# Designing a minibinder for the C2 domain of AIDA

A binder at this site faces a mixed chemical problem: exposed hydrophobic side chains lie among acidic and basic ones, spread over strands and loops. Covering the greasy groups also takes water away from their polar neighbours, which then need new partners. The target is the Aida-type C2 domain of human Axin interactor, dorsalization-associated protein (AIDA).

Target sequence: LPRLPSEPGMTLLTIRIEKIGLKDAGQCIDPYITVSVKDLNGIDLTPVQDTPVASRKEDTYVHFNVDIELQKHVEKLTKGAAIFFEFKHYKPKKRFTSTKCFAFMEMDEIKPGPIVIELYKKPTDFKRKKLQLLTKKPLYLHLHQTLH

Starting minibinder, 94 residues: MKNALAIFFEDGREIGRKVAPLNPFSEEEIREAVRLLREMGAGDRAVVGDYEVRVVLRLSENRLRIQLVPLSSLRDGNSREIPPIYEIDLRELQ

In silico complex, binder last:
Amino acid sequence: LPRLPSEPGMTLLTIRIEKIGLKDAGQCIDPYITVSVKDLNGIDLTPVQDTPVASRKEDTYVHFNVDIELQKHVEKLTKGAAIFFEFKHYKPKKRFTSTKCFAFMEMDEIKPGPIVIELYKKPTDFKRKKLQLLTKKPLYLHLHQTLH
Amino acid sequence: MKNALAIFFEDGREIGRKVAPLNPFSEEEIREAVRLLREMGAGDRAVVGDYEVRVVLRLSENRLRIQLVPLSSLRDGNSREIPPIYEIDLRELQ
Repeated sequence: LPRLPSEPGMTLLTIRIEKIGLKDAGQCIDPYITVSVKDLNGIDLTPVQDTPVASRKEDTYVHFNVDIELQKHVEKLTKGAAIFFEFKHYKPKKRFTSTKCFAFMEMDEIKPGPIVIELYKKPTDFKRKKLQLLTKKPLYLHLHQTLH
Repeated sequence: MKNALAIFFEDGREIGRKVAPLNPFSEEEIREAVRLLREMGAGDRAVVGDYEVRVVLRLSENRLRIQLVPLSSLRDGNSREIPPIYEIDLRELQ
């Protein structure tokens, strides 16, 4: 979605989703990432945004290199809000798209520059109460943040 | 026509509920949706008819919270709207 208009004293966030590291990345069909902004109760604060389906995937990486514009000024996010990233892929035998894993970024992690984020096992836990790491290997979601 | 409980939110707060008919699916499309939803969990999505069915939360074996997103609203990329949540019971749709 397009960037919101600037407001004095307010901050806009652009997140570049660079790539995601997964053991079986090359096996994923039609992979994409869903970006959502949830309050503490798991309710959407902004419209959900999907990346395009990635066309470049390797054995252990899916490359996106896509910018996502946060659809609310950072200062207007409610306490306990977080940005969630869900990696989705198509399961042809099941005939639906599944979330394979997720990551999240809390408000205090919003700062300019690159960041890598841990991946957690599904189902997505928007309240962040029962988090289980997907892997102990150094495979992460790679992002780059720009503040405006 | 089958009904579901629609739940509406504004800025993260529930502002209302009403019983509403599901969007128009044929009987065959409803049966396909039920088959898929029995195996789907939070974050899963399936195309049924002219809609993308999105699972928000599975409450139990037969009860789910879902969203219905018209495929036409996605032709130019991401929708600017936050759709309502429907609470459904799969047993009542069969």

All structures and binding outcomes here are computed predictions, with no experiment behind them. Each variant is made from and compared with the parent, the best design so far.

1. Does p.Asn78Ser with p.Gly80 replacing arginine (p.Arg80Gly) weaken binding? No, predicted binding strengthens slightly, and this variant becomes the parent. In this binder loop, Ser78 still rests against target Leu1 and Gln49, but its hydrogen bond moves from the backbone of target Asp50 to that of Val48. Gly80 gives up the arginine's contact with target Pro2, while binder Gly77 gains a backbone hydrogen bond with target Asp50. Smaller residues may let the loop settle more comfortably.

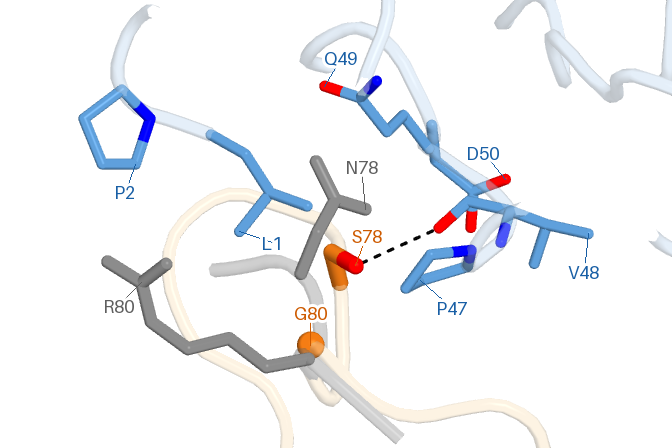
Substitutions p.Asn78Ser and p.Arg80Gly near target Leu1, Pro2 and Pro47 to Asp50, with old side chains gray, new ones orange and target residues blue. The close-ups each come from a single predicted structure, whose polar contacts are dashed; the description keeps to bonds found in a majority of the models.

2. Does combining p.Phe9Tyr, p.Leu36Phe, p.Arg65Trp and p.Asp89Asn weaken or strengthen the association? Neither, by prediction, so the parent stays. On the binder's helix, Phe36 reaches target Phe96 as well as Arg95. Tyr9 keeps the contact with target Ile43, Trp65 only grazes that residue, and position 89 stays off the interface. The salt bridge from binder Asp11 to target Lys72 disappears, perhaps offsetting the added packing.

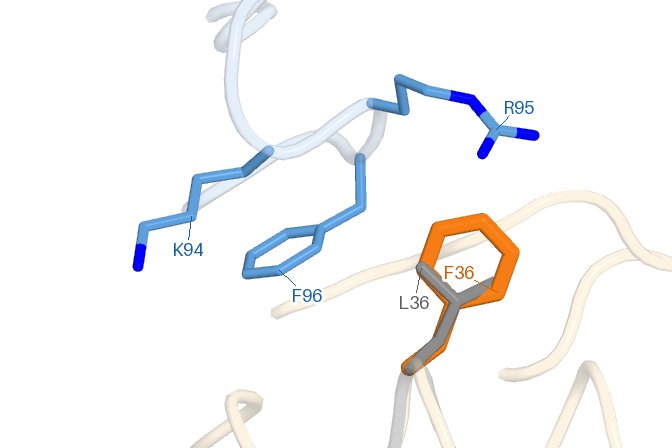
Substitution p.Leu36Phe beside target Lys94, Arg95 and Phe96.

3. True or false: p.Phe9Tyr with p.Ala42Thr changes binding very little. True in the prediction, and neither is kept. Tyr9 meets target Ile43 as phenylalanine does, and loop residue Thr42 brushes target Thr99, Pro123, Thr124 and Phe126, where alanine has no steady contact. Other changes may cancel out: binder Arg54 gains a salt bridge to target Asp50, for example, while binder Gly77 loses its bond there.

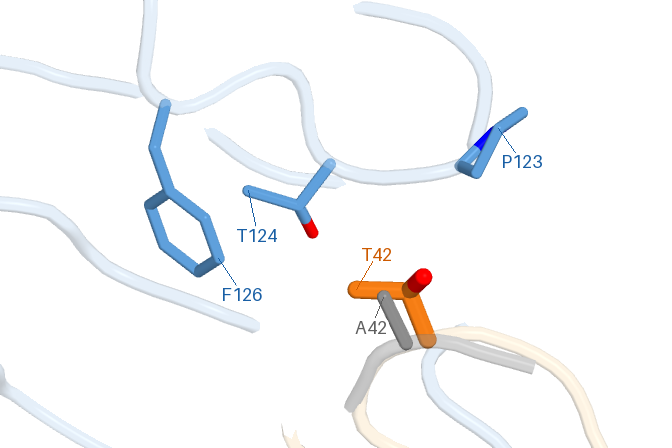
Substitution p.Ala42Thr beside target Pro123, Thr124 and Phe126.

4. Is the variant with p.Phe9Val, p.Ala46Asp, p.Gly77Arg and p.Ser78Leu a stronger binder? No, it is predicted to be far weaker and is discarded. It cannot be placed reliably, so only the parent's contacts offer clues. Valine may be too short to cover target Ile43, Asp46 puts a charge near target Phe96, and the loop substitutions could disturb hydrogen bonds to target Val48 and Asp50.

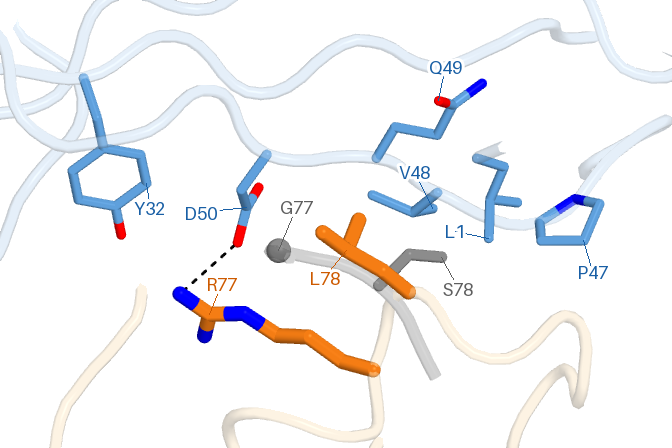
Substitutions p.Ser78Leu and p.Gly77Arg with target Leu1, Tyr32 and Pro47 to Asp50.

5. Do p.Phe8Trp, p.Phe9Tyr, p.Ala42Thr and p.Arg65Trp weaken binding? No, they strengthen predicted binding, and all four pass into the new parent. Unlike the arginine it replaces, strand residue Trp65 lies against target Ile43, alongside Tyr9. Binder Thr42 and Leu57 now engage target Phe126, and binder Ala46 meets target Phe96, while position 8 makes no steady contact. Better hydrophobic coverage is a plausible cause, but no single substitution earns the credit, since three also occur in earlier neutral variants.

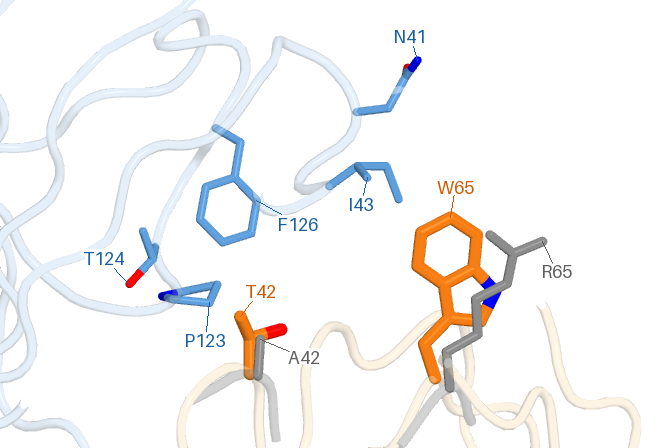
Substitutions p.Ala42Thr and p.Arg65Trp with target Asn41, Ile43, Pro123, Thr124 and Phe126.

6. Do p.Asp11Glu, p.Gly43Phe, p.Leu57Trp and p.Trp65Ser weaken or strengthen the association? They greatly weaken the modelled association and are dropped. No dependable pose emerges. In the parent, the backbone of strand residue Gly43 hydrogen-bonds to target Lys88 and Thr99, a close approach that probably leaves no room for a ring. Ser65 also removes an aromatic partner of target Ile43, while positions 11 and 57 grow beside target Lys72 and Phe126.

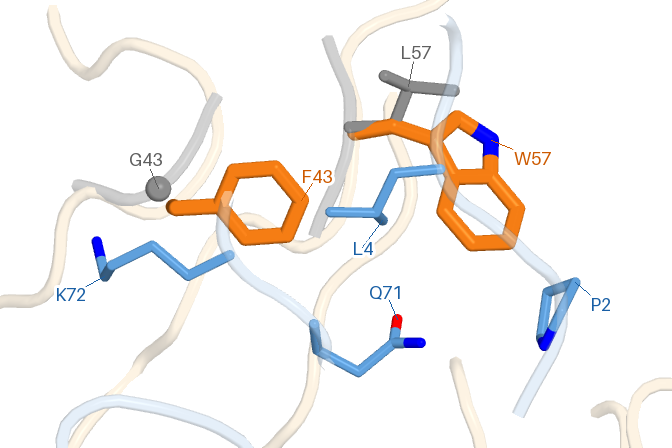
Substitutions p.Gly43Phe and p.Leu57Trp, with the parent overlaid on the variant's pose, near target Pro2, Leu4, Gln71 and Lys72.

7. True or false: p.Tyr9Phe, p.Thr42Ala, p.Ser78Asn and p.Gly80Arg together change binding very little. False; predicted binding deteriorates, and the parent stands. All four restore starting residues. Phe9 still meets target Ile43, but Ala42 loses the packing against target Phe126. Asn78 bonds to the backbone of target Asp50 again, and Arg80 returns to target Pro2. The cost probably lies in one or both of these binder loops.

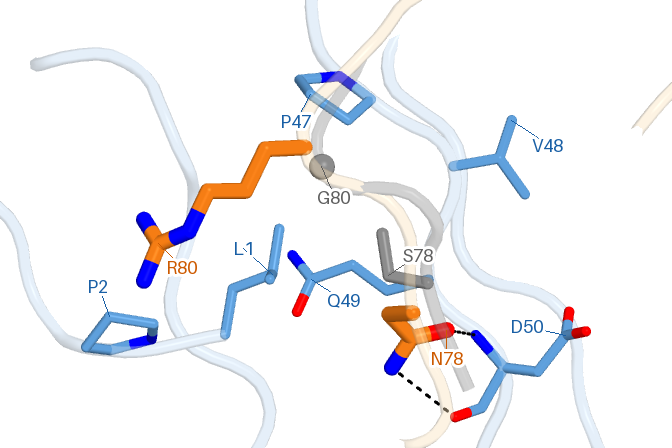
Substitutions p.Ser78Asn and p.Gly80Arg near target Leu1, Pro2 and Pro47 to Asp50.

8. Do p.Met40Trp and p.Arg54Tyr make a stronger binder? No, the prediction is a much weaker one, which is set aside. Its position on the target is uncertain. The parent's flexible Met40 fits against target Phe96, where a rigid indole may be too bulky. Tyr54 also removes a positive charge near target Asp50, so either substitution could be responsible.

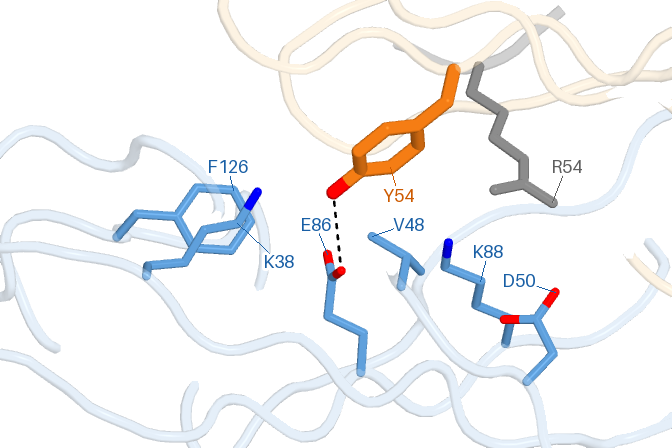
Substitution p.Arg54Tyr with target Lys38, Val48, Asp50, Glu86, Lys88 and Phe126.

9. Does p.Tyr9Phe with p.Ser73Glu weaken binding? No, computed binding looks unaffected, and the parent is retained. Either ring on the binder's first strand covers target Ile43, which suggests that the hydroxyl is dispensable. Binder loop position 73 has no steady target contact before or after.

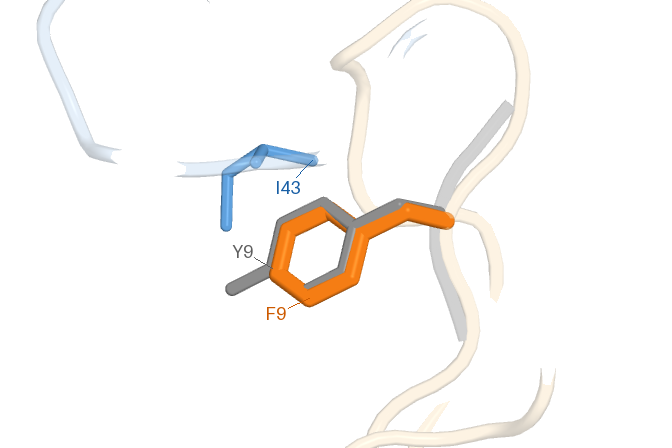
Substitution p.Tyr9Phe beside target Ile43.

10. Do p.Gly12Met, p.Asp44Lys, p.Asp76Tyr and p.Glu81Leu weaken or strengthen the association? They weaken it severely in the prediction, and none is kept. The variant has no trustworthy pose. In the parent, binder Asp44 sits against target Phe96 and Ser98 and hydrogen-bonds to the backbone of target Thr99. Lysine cannot accept such a bond and brings positive charge toward target Lys88. That makes it the leading suspect, though the three lightly touching loop positions may contribute.

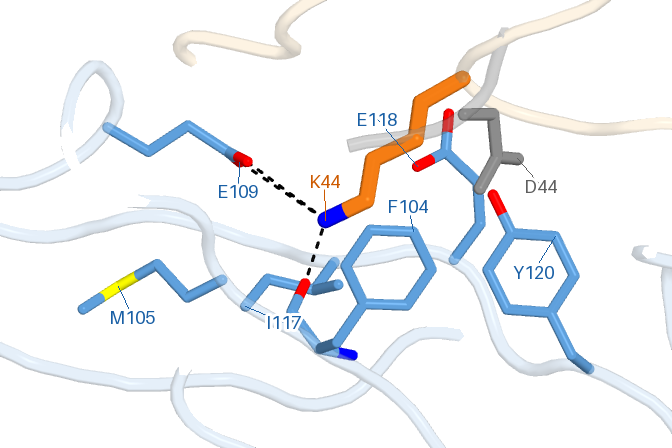
Substitution p.Asp44Lys, with the parent overlaid on the variant's pose, near target Phe104, Met105, Glu109, Ile117, Glu118 and Tyr120.

11. True or false: p.Pro24Val, p.Leu57Met and p.Tyr86Leu leave binding essentially unchanged. False, narrowly; predicted binding improves slightly, making this the parent. Strand residue Met57 only skims target Asn41, Gly42 and Phe126, whereas leucine packs against that last ring. Positions 24 and 86 stay off the interface. Binder Asp44 regains a hydrogen bond to target Ser98, but binder Leu36 and Ala46 lose packing. These contacts do not clearly explain the gain.

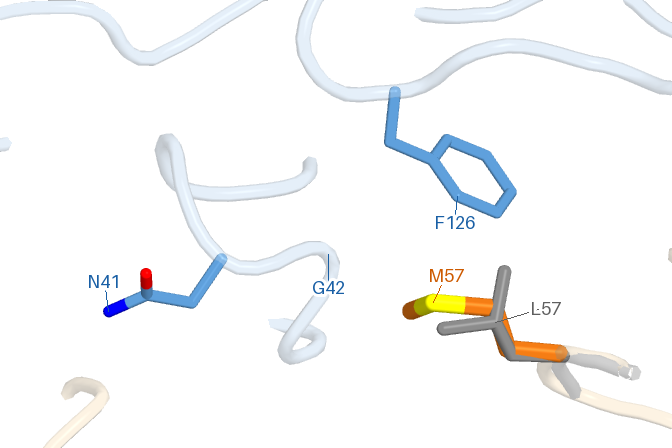
Substitution p.Leu57Met beside target Asn41, Gly42 and Phe126.

12. Is the variant with p.Trp8Val, p.Asn23Arg and p.Thr42Ala a stronger binder? No, it is predicted to be weaker, so the parent remains. Ala42 loses threonine's light touch on target Phe126, binder Asp44 lets go of target Ser98, and the salt bridge to target Lys72 breaks. Variant 7 also carries Ala42, which hints that threonine helps in this background. Positions 8 and 23 lack steady target contacts, although shrinking Trp8 could affect the binder's own packing.

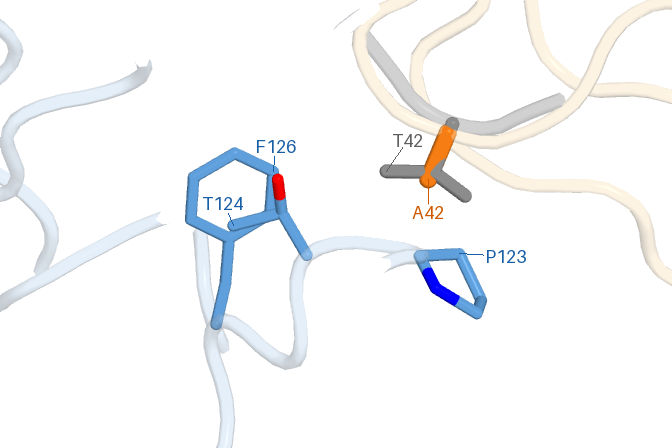
Substitution p.Thr42Ala beside target Pro123, Thr124 and Phe126.

13. Does p.Asp11Asn with p.Glu81Pro weaken binding? No, modelled binding is about the same, and the parent is unchanged. Asn11 replaces the salt bridge to target Lys72 with a hydrogen bond, so a neutral polar partner appears sufficient. Pro81 loses a faint contact with target Pro47, and the hydrogen bonds from binder Gly77 and Ser78 vanish without evident cost.

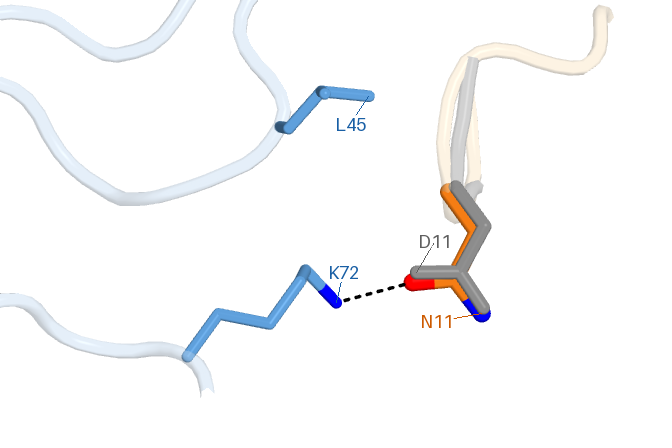
Substitution p.Asp11Asn with target Leu45 and Lys72.

14. Do p.Arg13Val, p.Arg35Glu and p.Asp76Asn weaken or strengthen the association? They are predicted to do neither and are not carried forward. Binder strand position 13 and helix position 35 have no steady target contacts, and residue 76 only grazes target Asp50 in either form. These charges probably lie too far toward the margins to matter.

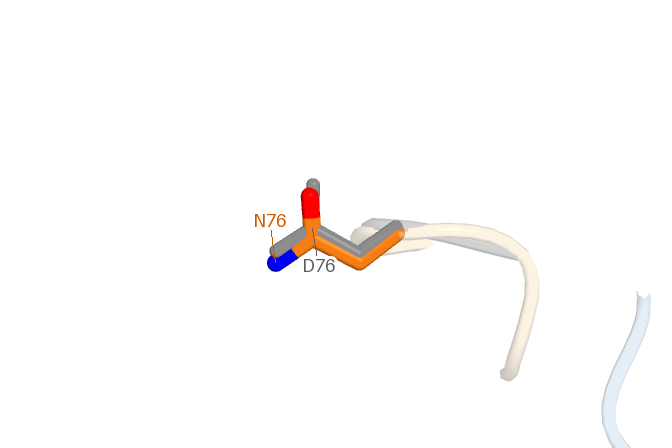
A close view of the binder's p.Asp76Asn substitution.

15. True or false: p.Thr42His, p.Arg54Tyr, p.Ser78Tyr and p.Ile82Thr change binding very little. False; predicted binding deteriorates sharply, and the variant is dropped. The binder shifts on the target. His42 packs against target Phe126, but Tyr54, Tyr78 and Thr82 make no steady contact. Losing the isoleucine's packing on target Asp44, Thr46 and Pro47 may loosen that loop, as may the bulk of Tyr78. Binder Tyr9, Asp11 and Gly43 also lose their respective links to target Ile43, Lys72 and Thr99, and extra helix contacts do not compensate.

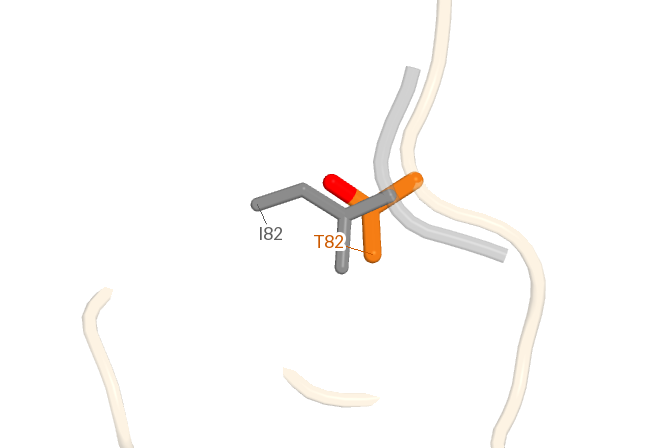
Substitution p.Ile82Thr, with the parent overlaid on the variant's pose.

16. Do p.Ser78Gln, p.Gly80Ala and p.Asp89Asn make a stronger binder? No, it is expected to bind about as well, so the parent stays. Gln78 lies against target Gln49 and Asp50 and bonds to the latter's backbone, perhaps making up for the bonds lost from binder Ser78 and Gly77. Ala80, like glycine, hardly reaches the target, and position 89 remains uninvolved.

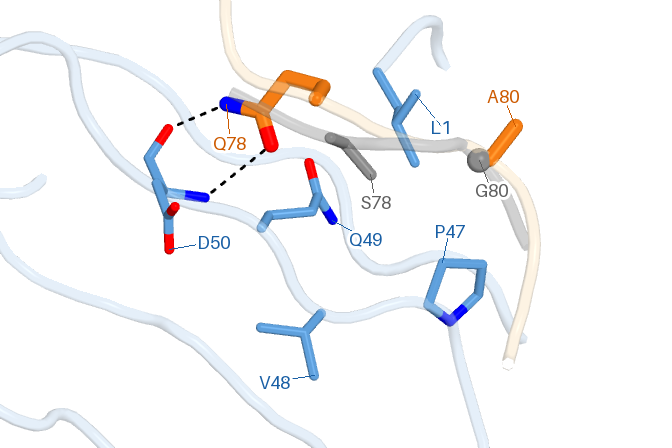
Substitutions p.Ser78Gln and p.Gly80Ala near target Leu1 and Pro47 to Asp50.

17. Does p.Gln67Ala with p.Gly77Asp weaken binding? No, predicted binding looks unaffected, and neither substitution is adopted. Ala67 gives up a marginal contact with target Asp44. Asp77 loses the backbone bond to target Asp50, and binder Ser78 releases target Leu1 and Val48. As in variant 13, this loop's hydrogen bonds seem expendable, possibly because water readily replaces them.

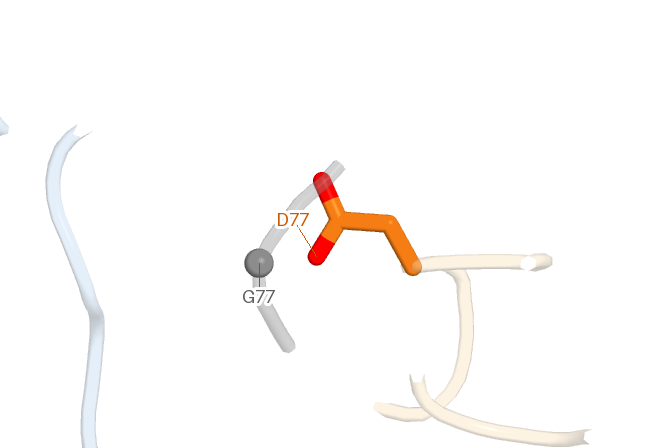
Substitution p.Gly77Asp, with the parent overlaid on the variant's pose.

18. Do p.Gly12Tyr, p.Met40Phe, p.Arg45Asn and p.Met57Val weaken or strengthen the association? They weaken the predicted association drastically and are discarded. No reliable pose is found. The parent's Arg45 hydrogen-bonds to target Tyr32 and Thr34, forms a salt bridge with target Asp50 and pairs backbones with target Thr97. Short, neutral asparagine is unlikely to sustain that side-chain network. New rings at binder positions 12 and 40, or the shorter Val57, may add to the damage.

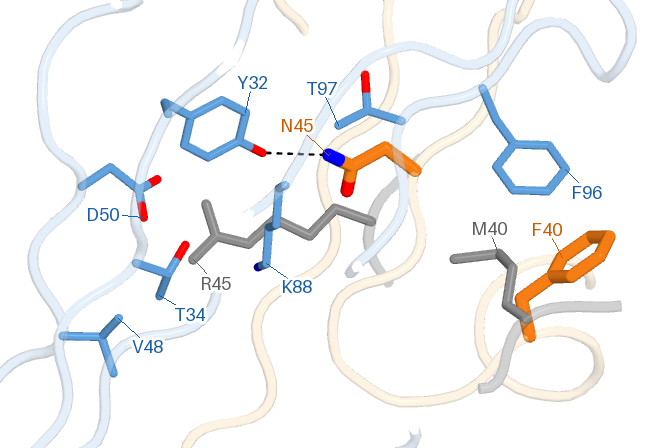
Substitutions p.Arg45Asn and p.Met40Phe with target Tyr32, Thr34, Asp50, Lys88, Phe96 and Thr97.

The best design is variant 11, which inherits the substitutions of variants 1 and 5. It has a confidently modelled interface and is predicted to bind far better than the starting design.

Final sequence: MKNALAIWYEDGREIGRKVAPLNVFSEEEIREAVRLLREMGTGDRAVVGDYEVRVVMRLSENRLWIQLVPLSSLRDGSSGEIPPILEIDLRELQ

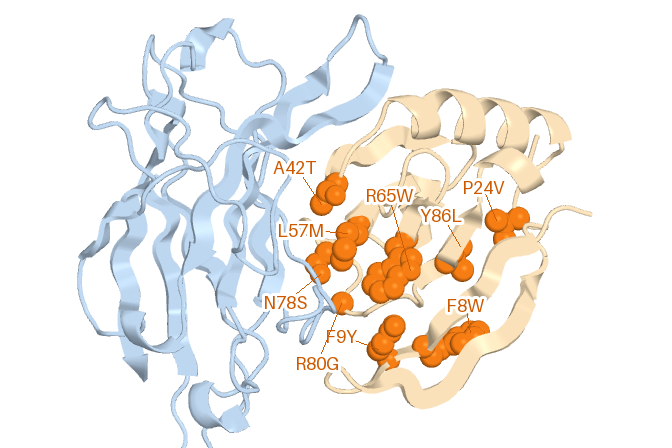
The whole final complex, with the target pale blue, the binder pale orange and side chains that differ from the start as orange spheres.

The predictions favor a binder whose third strand fits closely against the target: glycine at 43 for backbone bonds to target Lys88 and Thr99, aspartate at 44 for target Ser98 and Thr99, and arginine at 45 for target Tyr32, Thr34 and Asp50. Around this polar centre they favor hydrophobic cover, with aromatic residues at 9 and 65 on target Ile43, methionine at 40 on target Phe96, and isoleucine at 82 by target Thr46 and Pro47. Threonine at 42 and methionine or leucine at 57 suit the neighbourhood of target Phe126.

The binder's edges appear more forgiving, accepting aspartate or asparagine at 11, and serine or glutamine at 78 alongside a small residue at 80. The predictions argue against rings at 40, 43 and 54, charge reversal at 44, a short side chain at 45, an acid at 46, leucine or tyrosine at 78, and a polar residue at 82. Each of these warnings is an inference from variants that carry several substitutions at once.